The surface this binder covers is mostly β-sheet, rich in glycine and alanine, with a few large aromatic side chains among them and a stretch of helix and loop alongside. It belongs to a YadA-like family protein from Escherichia coli.

The target sequence: MRKVVDENRKRSDAGIAGAMAMTAIAPVPYKDYSFGMAAGGYRDQGAIAAGINIRTSESSLMKVNAAWDSQNGGGIAAGFNVGW

The starting design, a 93-residue minibinder: SVSRRILRAMKKAAKRAEKVAKKNPDIEAKIEYEEPDEDDPENFSMRIDLTATKKGKKALLRLAAKMFKQVAGTVNANSDSAQLFLEIIEANQ

Predicted complex (target, then binder):
């Protein structure tokens, strides 16, 4: 039981580090091409996040963001924005 | 610790980014680092932002791929998702 509690604590801490990293790479929409990478440490856990933004036309933008933590958590997300 | 390994790799990636931005006027690099308190040295955050003009797009994406490879190994990133992200970077060069 203690081993499971310790593993859950580490996974929670790693998730916190991931959220810290993802918040840091929130894209800035005014540039045609941007790449961001961030890292966060929380207690004995850590995470990285990365994102790209590419203007695909005068009125459209593609975004891809992802995060990875030290407990094999994480994910990737993509978005496409259109304006007028 | 894992957090220290990550920080070391991020610092190396930032140094690479600064070097490229100095030589290439079409790329800007901004590095933000919040040093941890002495009481809490494992709690840090660091961010590297790259932007480029149209002319600098290819060089930006090449640099991004190299920086990502430098850092992703420190967290044993899921190879499928890390490979997908890298492929997206490389496909847009």
């Amino acid at each position: 039981m203690r081993k499971v509690v310790d593993e859950n604590r580490k996974r929670s801490d790693a998730g916190i580090a991931g959220a810290m990293a993802m918040t840091a790479i929130a894209p800035v929409p005014y540039k045609d091409y941007s790449f961001g990478m961030a890292a966060g440490g929380y207690r004995d856990q850590g995470a990285i996040a990365a994102g790209i933004n590419i203007r695909t036309s005068e009125s459209s933008l593609m975004k891809v963001n992802a995060a990875w933590d030290s407990q094999n958590g994480g994910g990737i997300a993509a978005g496409f924005n259109v304006g007028w | 610790s894992v957090s220290r390994r990550i920080l070391r790799a991020m610092k190396k990636a930032a140094k690479r980014a600064e070097k490229v931005a100095k030589k290439n006027p079409d790329i800007e690099a901004k590095i933000e680092y919040e040093e941890p308190d002495e009481d809490d040295p494992e709690n840090f955050s660091m961010r590297i932002d790259l932007t480029a003009t149209k002319k600098g797009k290819k060089a930006l994406l090449r640099l991004a791929a190299k920086m990502f490879k430098q850092v992703a190994g420190t967290v044993n990133a899921n190879s499928d998702s890390a490979q997908l992200f890298l492929e997206i970077i490389e496909a847009n060069q």

The binder's second strand pairs, backbone to backbone, with the target strand running from Tyr33 to Gly41. Its helices lie across the sheet, touching target residues such as Phe35, Met37 and Trp68. Every structure here is a computer model, and every gain or loss is a prediction drawn from the modelled interface, not a measurement. Each step edits the best design so far and is compared with it.

The first step, S79N, is predicted to impair binding. Ser79, in the loop before the binder's third helix, has no steady contact with the target, and asparagine only grazes the target's Trp68. The contacts don't explain the loss, and the starting design stays.

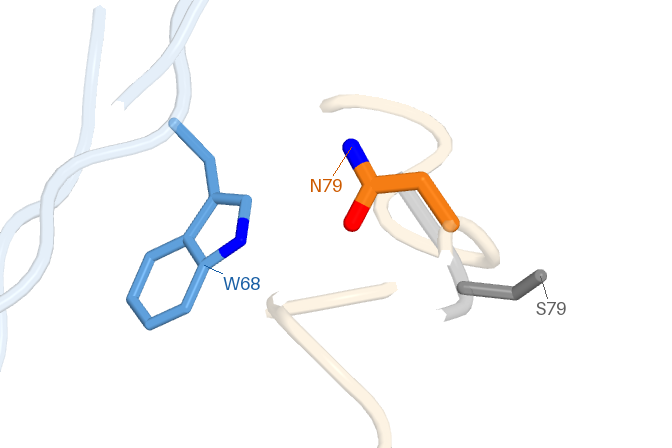
S79N beside the target's Trp68, with the old side chain in gray, the new one in orange and target residues in blue. The close-ups each come from a single predicted structure, whose polar contacts are dashed; the text follows the consensus of the predictions, so the two can differ.

Next door, N78L lowers predicted affinity. The binder's Asn78 brushes the target's Trp68, while leucine finds no steady partner. Farther off, the binder's Leu60 loses its packing on the target's Tyr33 and Ser34. A greasy side chain with nothing to bury against probably offers this loop little.

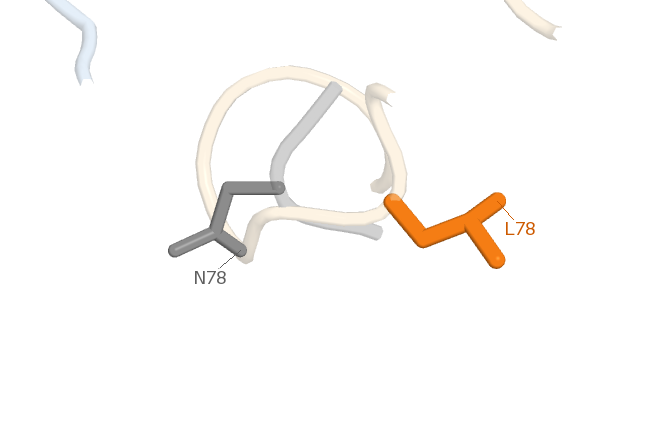
N78L, with no target residue near enough to be drawn.

I6T/L50M/T53L/A77S leaves predicted affinity about the same. On the pairing strand, Met50 keeps leucine's backbone bond and packing with the target's Phe35. The binder's Leu53 gains contact with the target's Lys31, but Thr6 in the first helix barely reaches the target and Ser77 lets go of its Trp68. Gains and losses may cancel, and the edits are not kept.

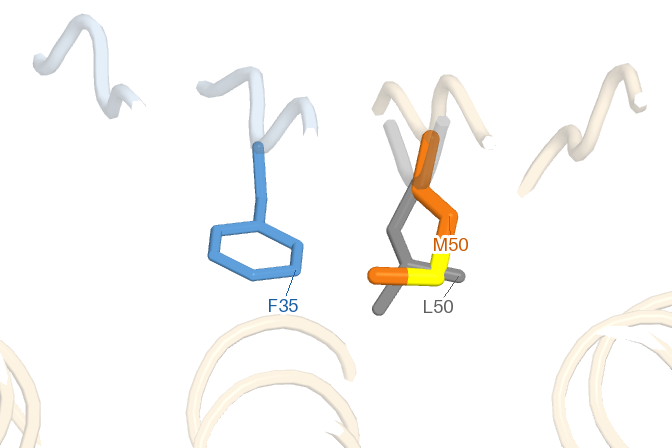
L50M, from this set of edits, beside the target's Phe35.

With L50M/A82D/L84Y/I89S comes a large predicted loss, and the model can no longer place the binder with confidence. Met50 was tolerated in the previous step, so suspicion falls on the third helix. There Ala82 lay against the target's Trp68, Leu84 against its Ile76, and Ile89 near its Phe35 and Ile52. More polar side chains plausibly suit this oily face poorly, though no one edit can be blamed.

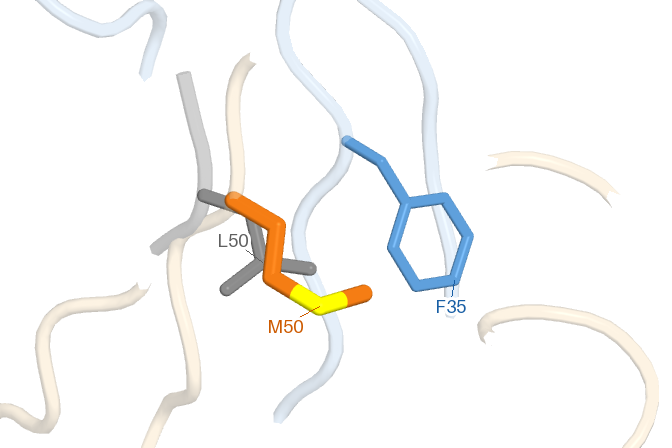
L50M, one of this step's edits, with the target's Phe35.

V75R is predicted to diminish binding. Val75, at the end of the binder's second helix, packs against the target's Ile48 and Asp69. Arginine gives that up for a hydrogen bond to the target's Asn72, apparently a poor exchange for a compact nonpolar fit.

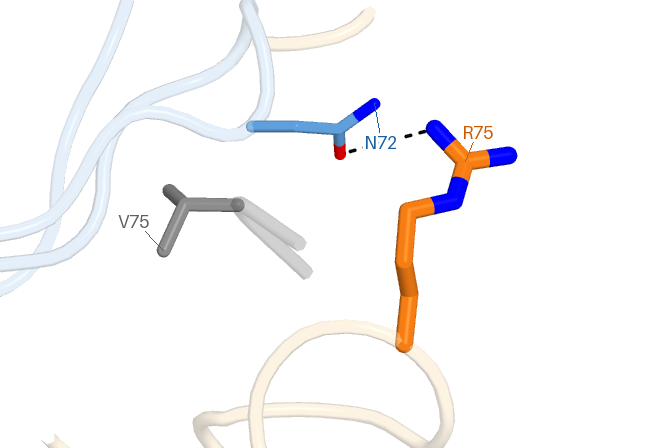
V75R and the target's Asn72, with the old binder laid onto the new pose.

Predicted affinity is lower with A77P. The binder's Ala77 sits in a loop and rests on the target's Trp68. Proline loses that contact, perhaps because its ring restricts how the loop can bend.

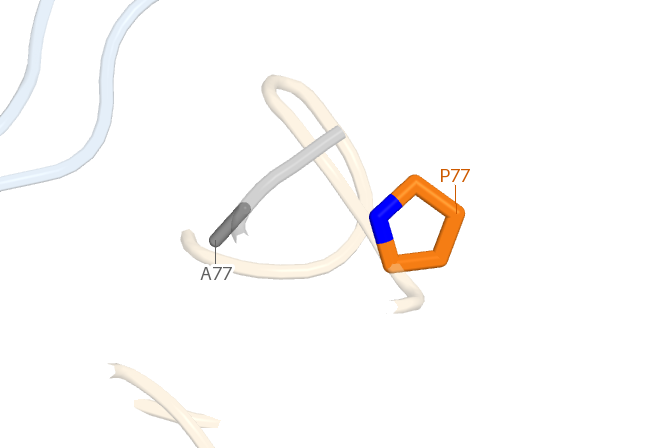
A77P, with the old binder laid onto the new pose and no target residue close enough to draw.

I48K/V71N/L84F/F85L is predicted to impair binding severely, leaving no reliable pose. The binder's Ile48 paired with the target's Met37, Val71 packed on the target's Met37 and Ile48, and Leu84 and Phe85 lay on the sheet. Bringing a charge and an amide into this hydrophobic region could be costly, but so could reshaping the third helix's side chains.

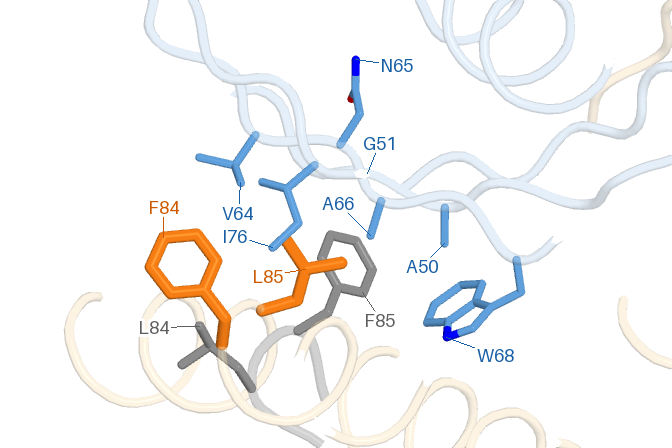
F85L and L84F near target residues including Val64, Ala66, Trp68 and Ile76.

Taken alone, F85L gives a predicted loss. The binder's Phe85 spreads over a broad patch of the target, including Phe35, Ala50, Gly51, Val64, Ala66, Trp68 and Ile76. Leucine holds on to Trp68 alone. A flat ring seems to cover this floor of small residues better, although this loss is smaller than that of the previous combination.

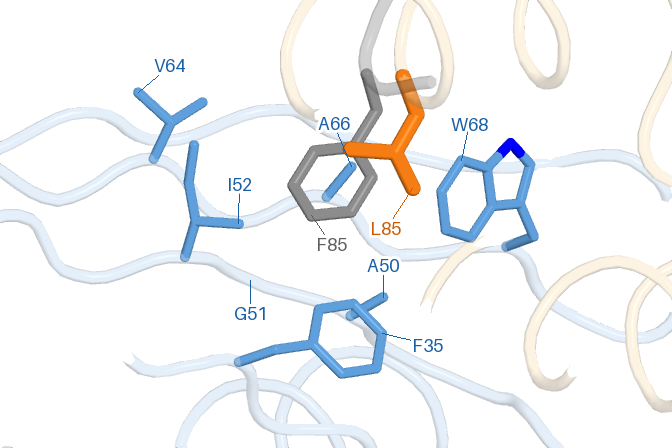
F85L among target residues including Phe35, Ala50, Val64 and Trp68.

L50Q is predicted to diminish binding. Glutamine keeps the strand's backbone hydrogen bond to the target's Phe35 but loses leucine's packing against that residue. Since methionine kept both, the position appears to want a nonpolar side chain as well as a paired backbone.

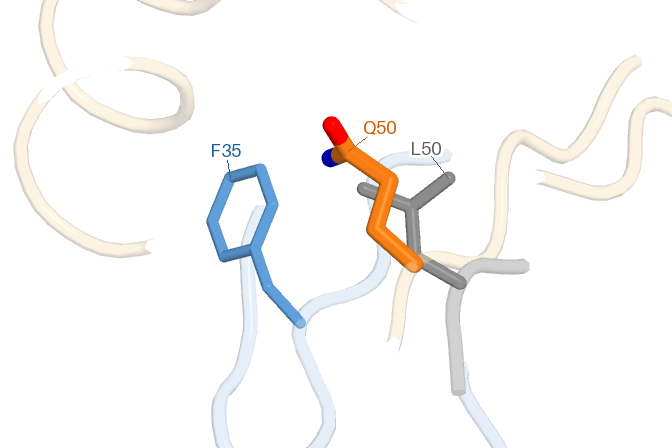
L50Q next to the target's Phe35.

A77G brings a predicted loss. Without alanine's methyl group, the binder's loop no longer rests on the target's Trp68, and glycine may also loosen it. Proline and serine lost this contact too, though serine came with other edits that may have masked a cost.

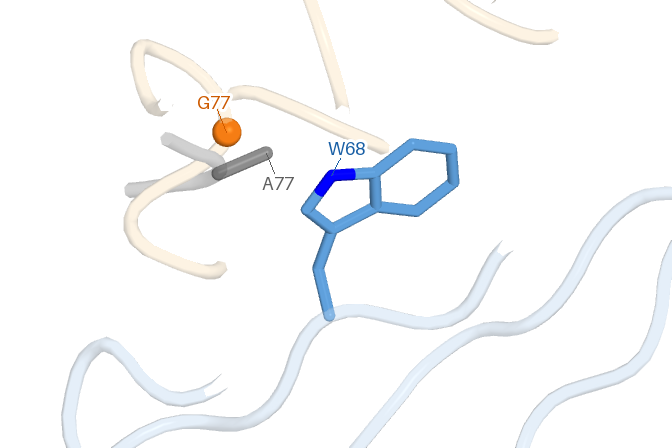
A77G and the target's Trp68.

Predicted affinity falls with F44M. The binder's Phe44, on the pairing strand, lies over the target's Ala39, Gly40 and Gly41. Methionine keeps the backbone bond to Gly41 but packs only on Gly40. Glycines leave the face of a strand exposed, and a ring probably covers it better than a slim, flexible chain.

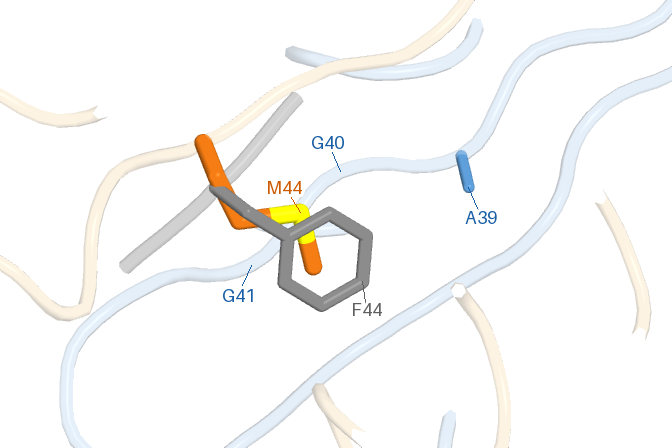
F44M over the target's Ala39, Gly40 and Gly41.

L60M makes no real difference to predicted binding. From the binder's second helix, methionine touches the target's Tyr33 and Ser34 just as leucine does. The two are similar in size and greasiness, and the best design so far keeps its leucine.

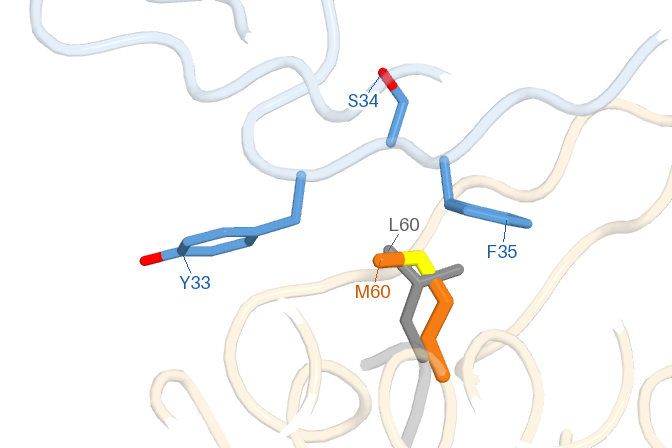
L60M beside the target's Tyr33, Ser34 and Phe35.

I6V/E42Q/A52G/N92S is predicted to impair binding. The binder's Gln42 adds a hydrogen bond to the backbone of the target's Asp44, but Val6 and Ser92 only skim surfaces that the larger originals packed on. Gly52 loses the backbone pairing with the target's Tyr33, and the binder's Lys57 and Leu60 leave that tyrosine too. The smaller side chains may together loosen the edges of the interface.

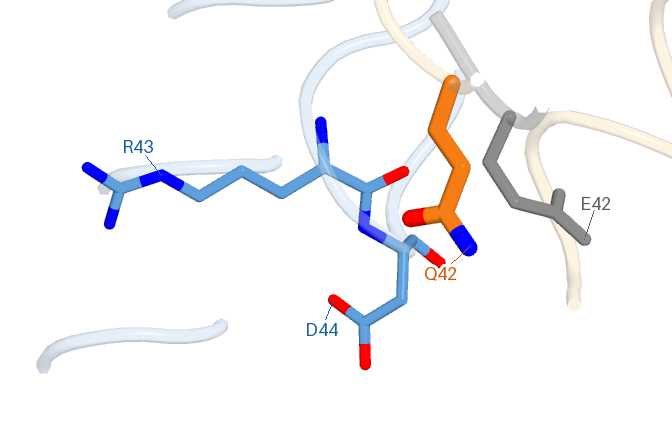
E42Q, from this combination, with the target's Arg43 and Asp44.

For R47Q/L60I/F68K/A72V, predicted affinity is far lower, and no trustworthy pose emerges. The binder's Arg47 had bonded to the backbone of the target's Ala24, while Leu60, Phe68 and Ala72 faced the target from the second helix. Replacing Phe68, which packed on the target's Ala50 and Trp68, with a charged lysine is a plausible cause, but it is not tested alone.

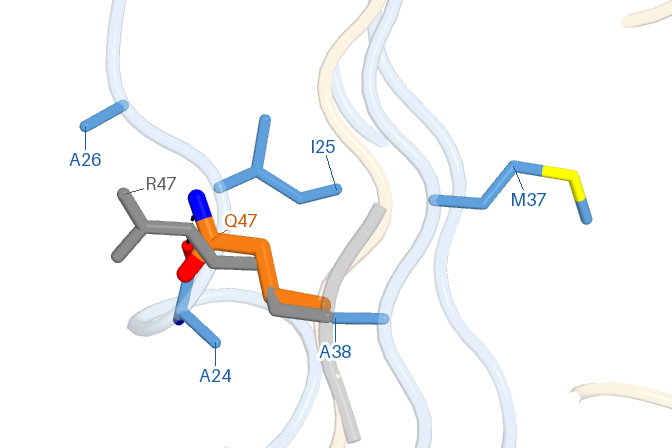
R47Q, one of these edits, near target residues including Ala24, Ile25 and Ala26.

D49Q is predicted to improve binding. Asp49, on the binder's pairing strand, only grazes the target's Phe35 and Gly36. Glutamine is longer and uncharged, and it packs on Val28 in the target's loop, a nonpolar neighbor likely to suit it better than a carboxylate. The binder's Leu61 and Met67 also gain packing, on the target's Ile54 and Phe35 respectively. This becomes the best design so far.

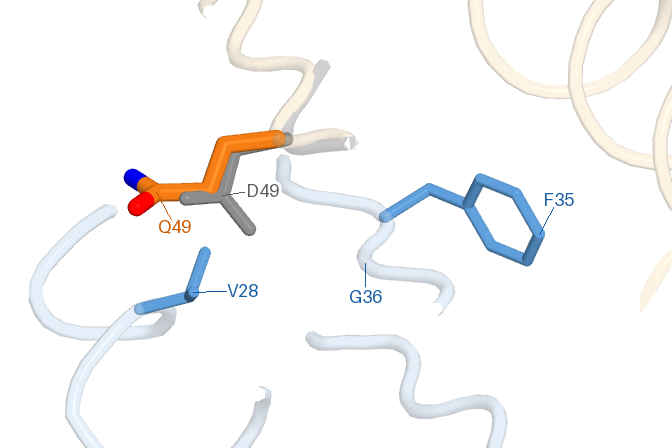
D49Q with the target's Val28, Phe35 and Gly36.

On that design, E42S/M67L/S81A/N92Q produces a large predicted loss. The binder's Ser42 stays by the target's Arg43 but loses the backbone pairing with its Tyr42. Leu67 barely reaches the target's Met37 and leaves its Phe35, Ala81 lacks the hydroxyl that bonded to its Trp68, and Gln92 sits only loosely by its Ile54. With so much weakened at once, the cost cannot be pinned on one edit.

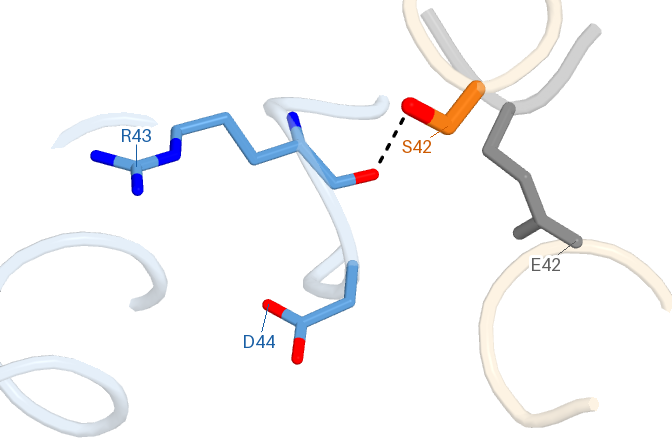
E42S, from this set, beside the target's Arg43 and Asp44.

S45V/R47A/N76F/S79N is predicted to boost binding greatly. On the pairing strand, Val45 packs on the target's Met20, where serine had only brushed the sheet, and Ala47 keeps arginine's packing on the target's Ala24 without its hydrogen bond. In the binder's loop, Phe76 replaces a barely engaged asparagine and lies on the target's Ala47, Ile48 and Asp69. The binder's Asn79 now packs on the target's Trp68 and Asn72 and bonds to the backbone of its Asp69 and Gly73.

The pose shifts as well: the binder's Gln49 gains a bond to the backbone of the target's Ala26, while Ala52 loses its pairing with the target's Tyr33. S79N alone was a predicted loss on the starting design, so its new contacts seem to depend on the changed surroundings. The credit belongs to the set, which is carried forward with D49Q.

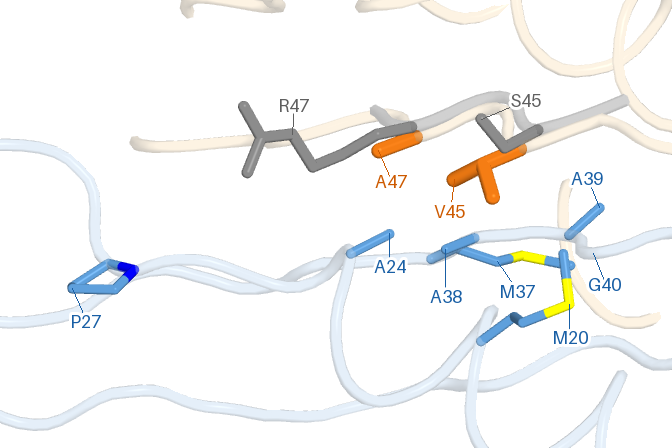
R47A and S45V near target residues including Met20, Ala24 and Ala39.

N79K then sends predicted affinity sharply lower. Lysine keeps none of asparagine's contacts, and the binder's neighboring Asp80 loses its hydrogen bonds to the target's Asn72. A short amide can both donate and accept hydrogen bonds close to the backbone, which a long, charged chain cannot mimic. In this pose, Asn79 appears to anchor the loop.

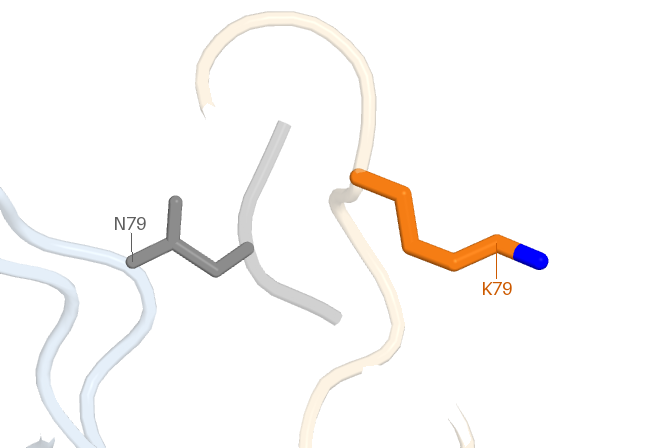
N79K, with the old binder laid onto the new pose and no target residue within drawing range.

E42D leaves predicted binding essentially unchanged. The shorter acid in this binder loop stops packing on the target's Arg43 but keeps the backbone pairing with its Tyr42, suggesting that the packing adds little. Glu42 stays.

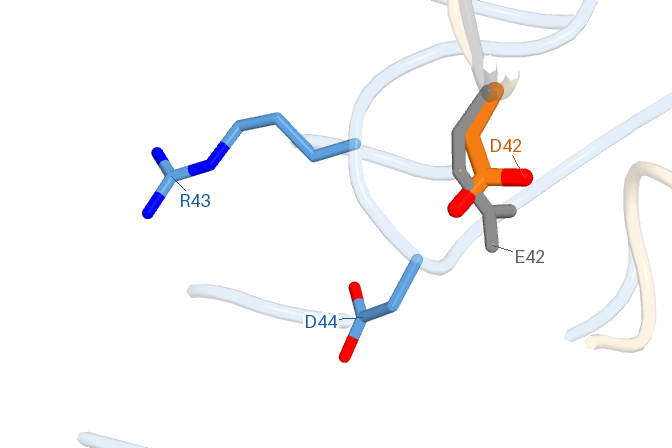
E42D beside the target's Arg43 and Asp44.

The best design overall carries S45V/R47A/D49Q/N76F/S79N. Its modelled interface is confident, and its predicted affinity is far higher than that of the starting design.

Its sequence: SVSRRILRAMKKAAKRAEKVAKKNPDIEAKIEYEEPDEDDPENFVMAIQLTATKKGKKALLRLAAKMFKQVAGTVFANNDSAQLFLEIIEANQ

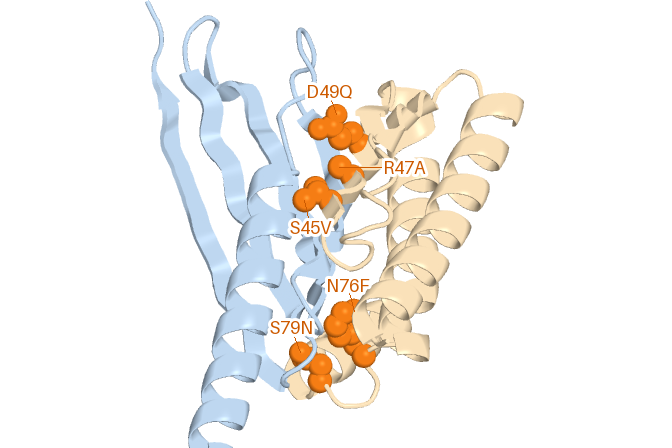
The whole final complex, with the target in pale blue, the binder in pale orange and side chains that differ from the start as orange spheres.

The predictions favor a binder that pairs a strand with the target's Phe35 to Gly41, through binder positions 44, 46, 48 and 50, and covers the neighboring surface with nonpolar side chains. They prefer an aromatic ring at 44 over the target's glycines, leucine or methionine at 50 against its Phe35, and an uncharged glutamine at 49 reaching its Val28. Valine at 45 and alanine at 47 meet the target's helix, and phenylalanine at 76 covers its Ala47 and Ile48, though these were only tried together.

Around the target's Trp68, the best design places Phe68, Ser81, Ala82 and Phe85, with Asn79 bonding to the target backbone nearby once the pose allows it. Phe85, Val75 and Ala77 each beat their single replacements in the starting pose, while positions 42 and 60 accept conservative swaps. The predictions argue against long charged side chains at 75 and 79, polar ones at nonpolar contacts such as 50, proline or glycine at 77, and slimmer replacements for rings that lie flat on the sheet.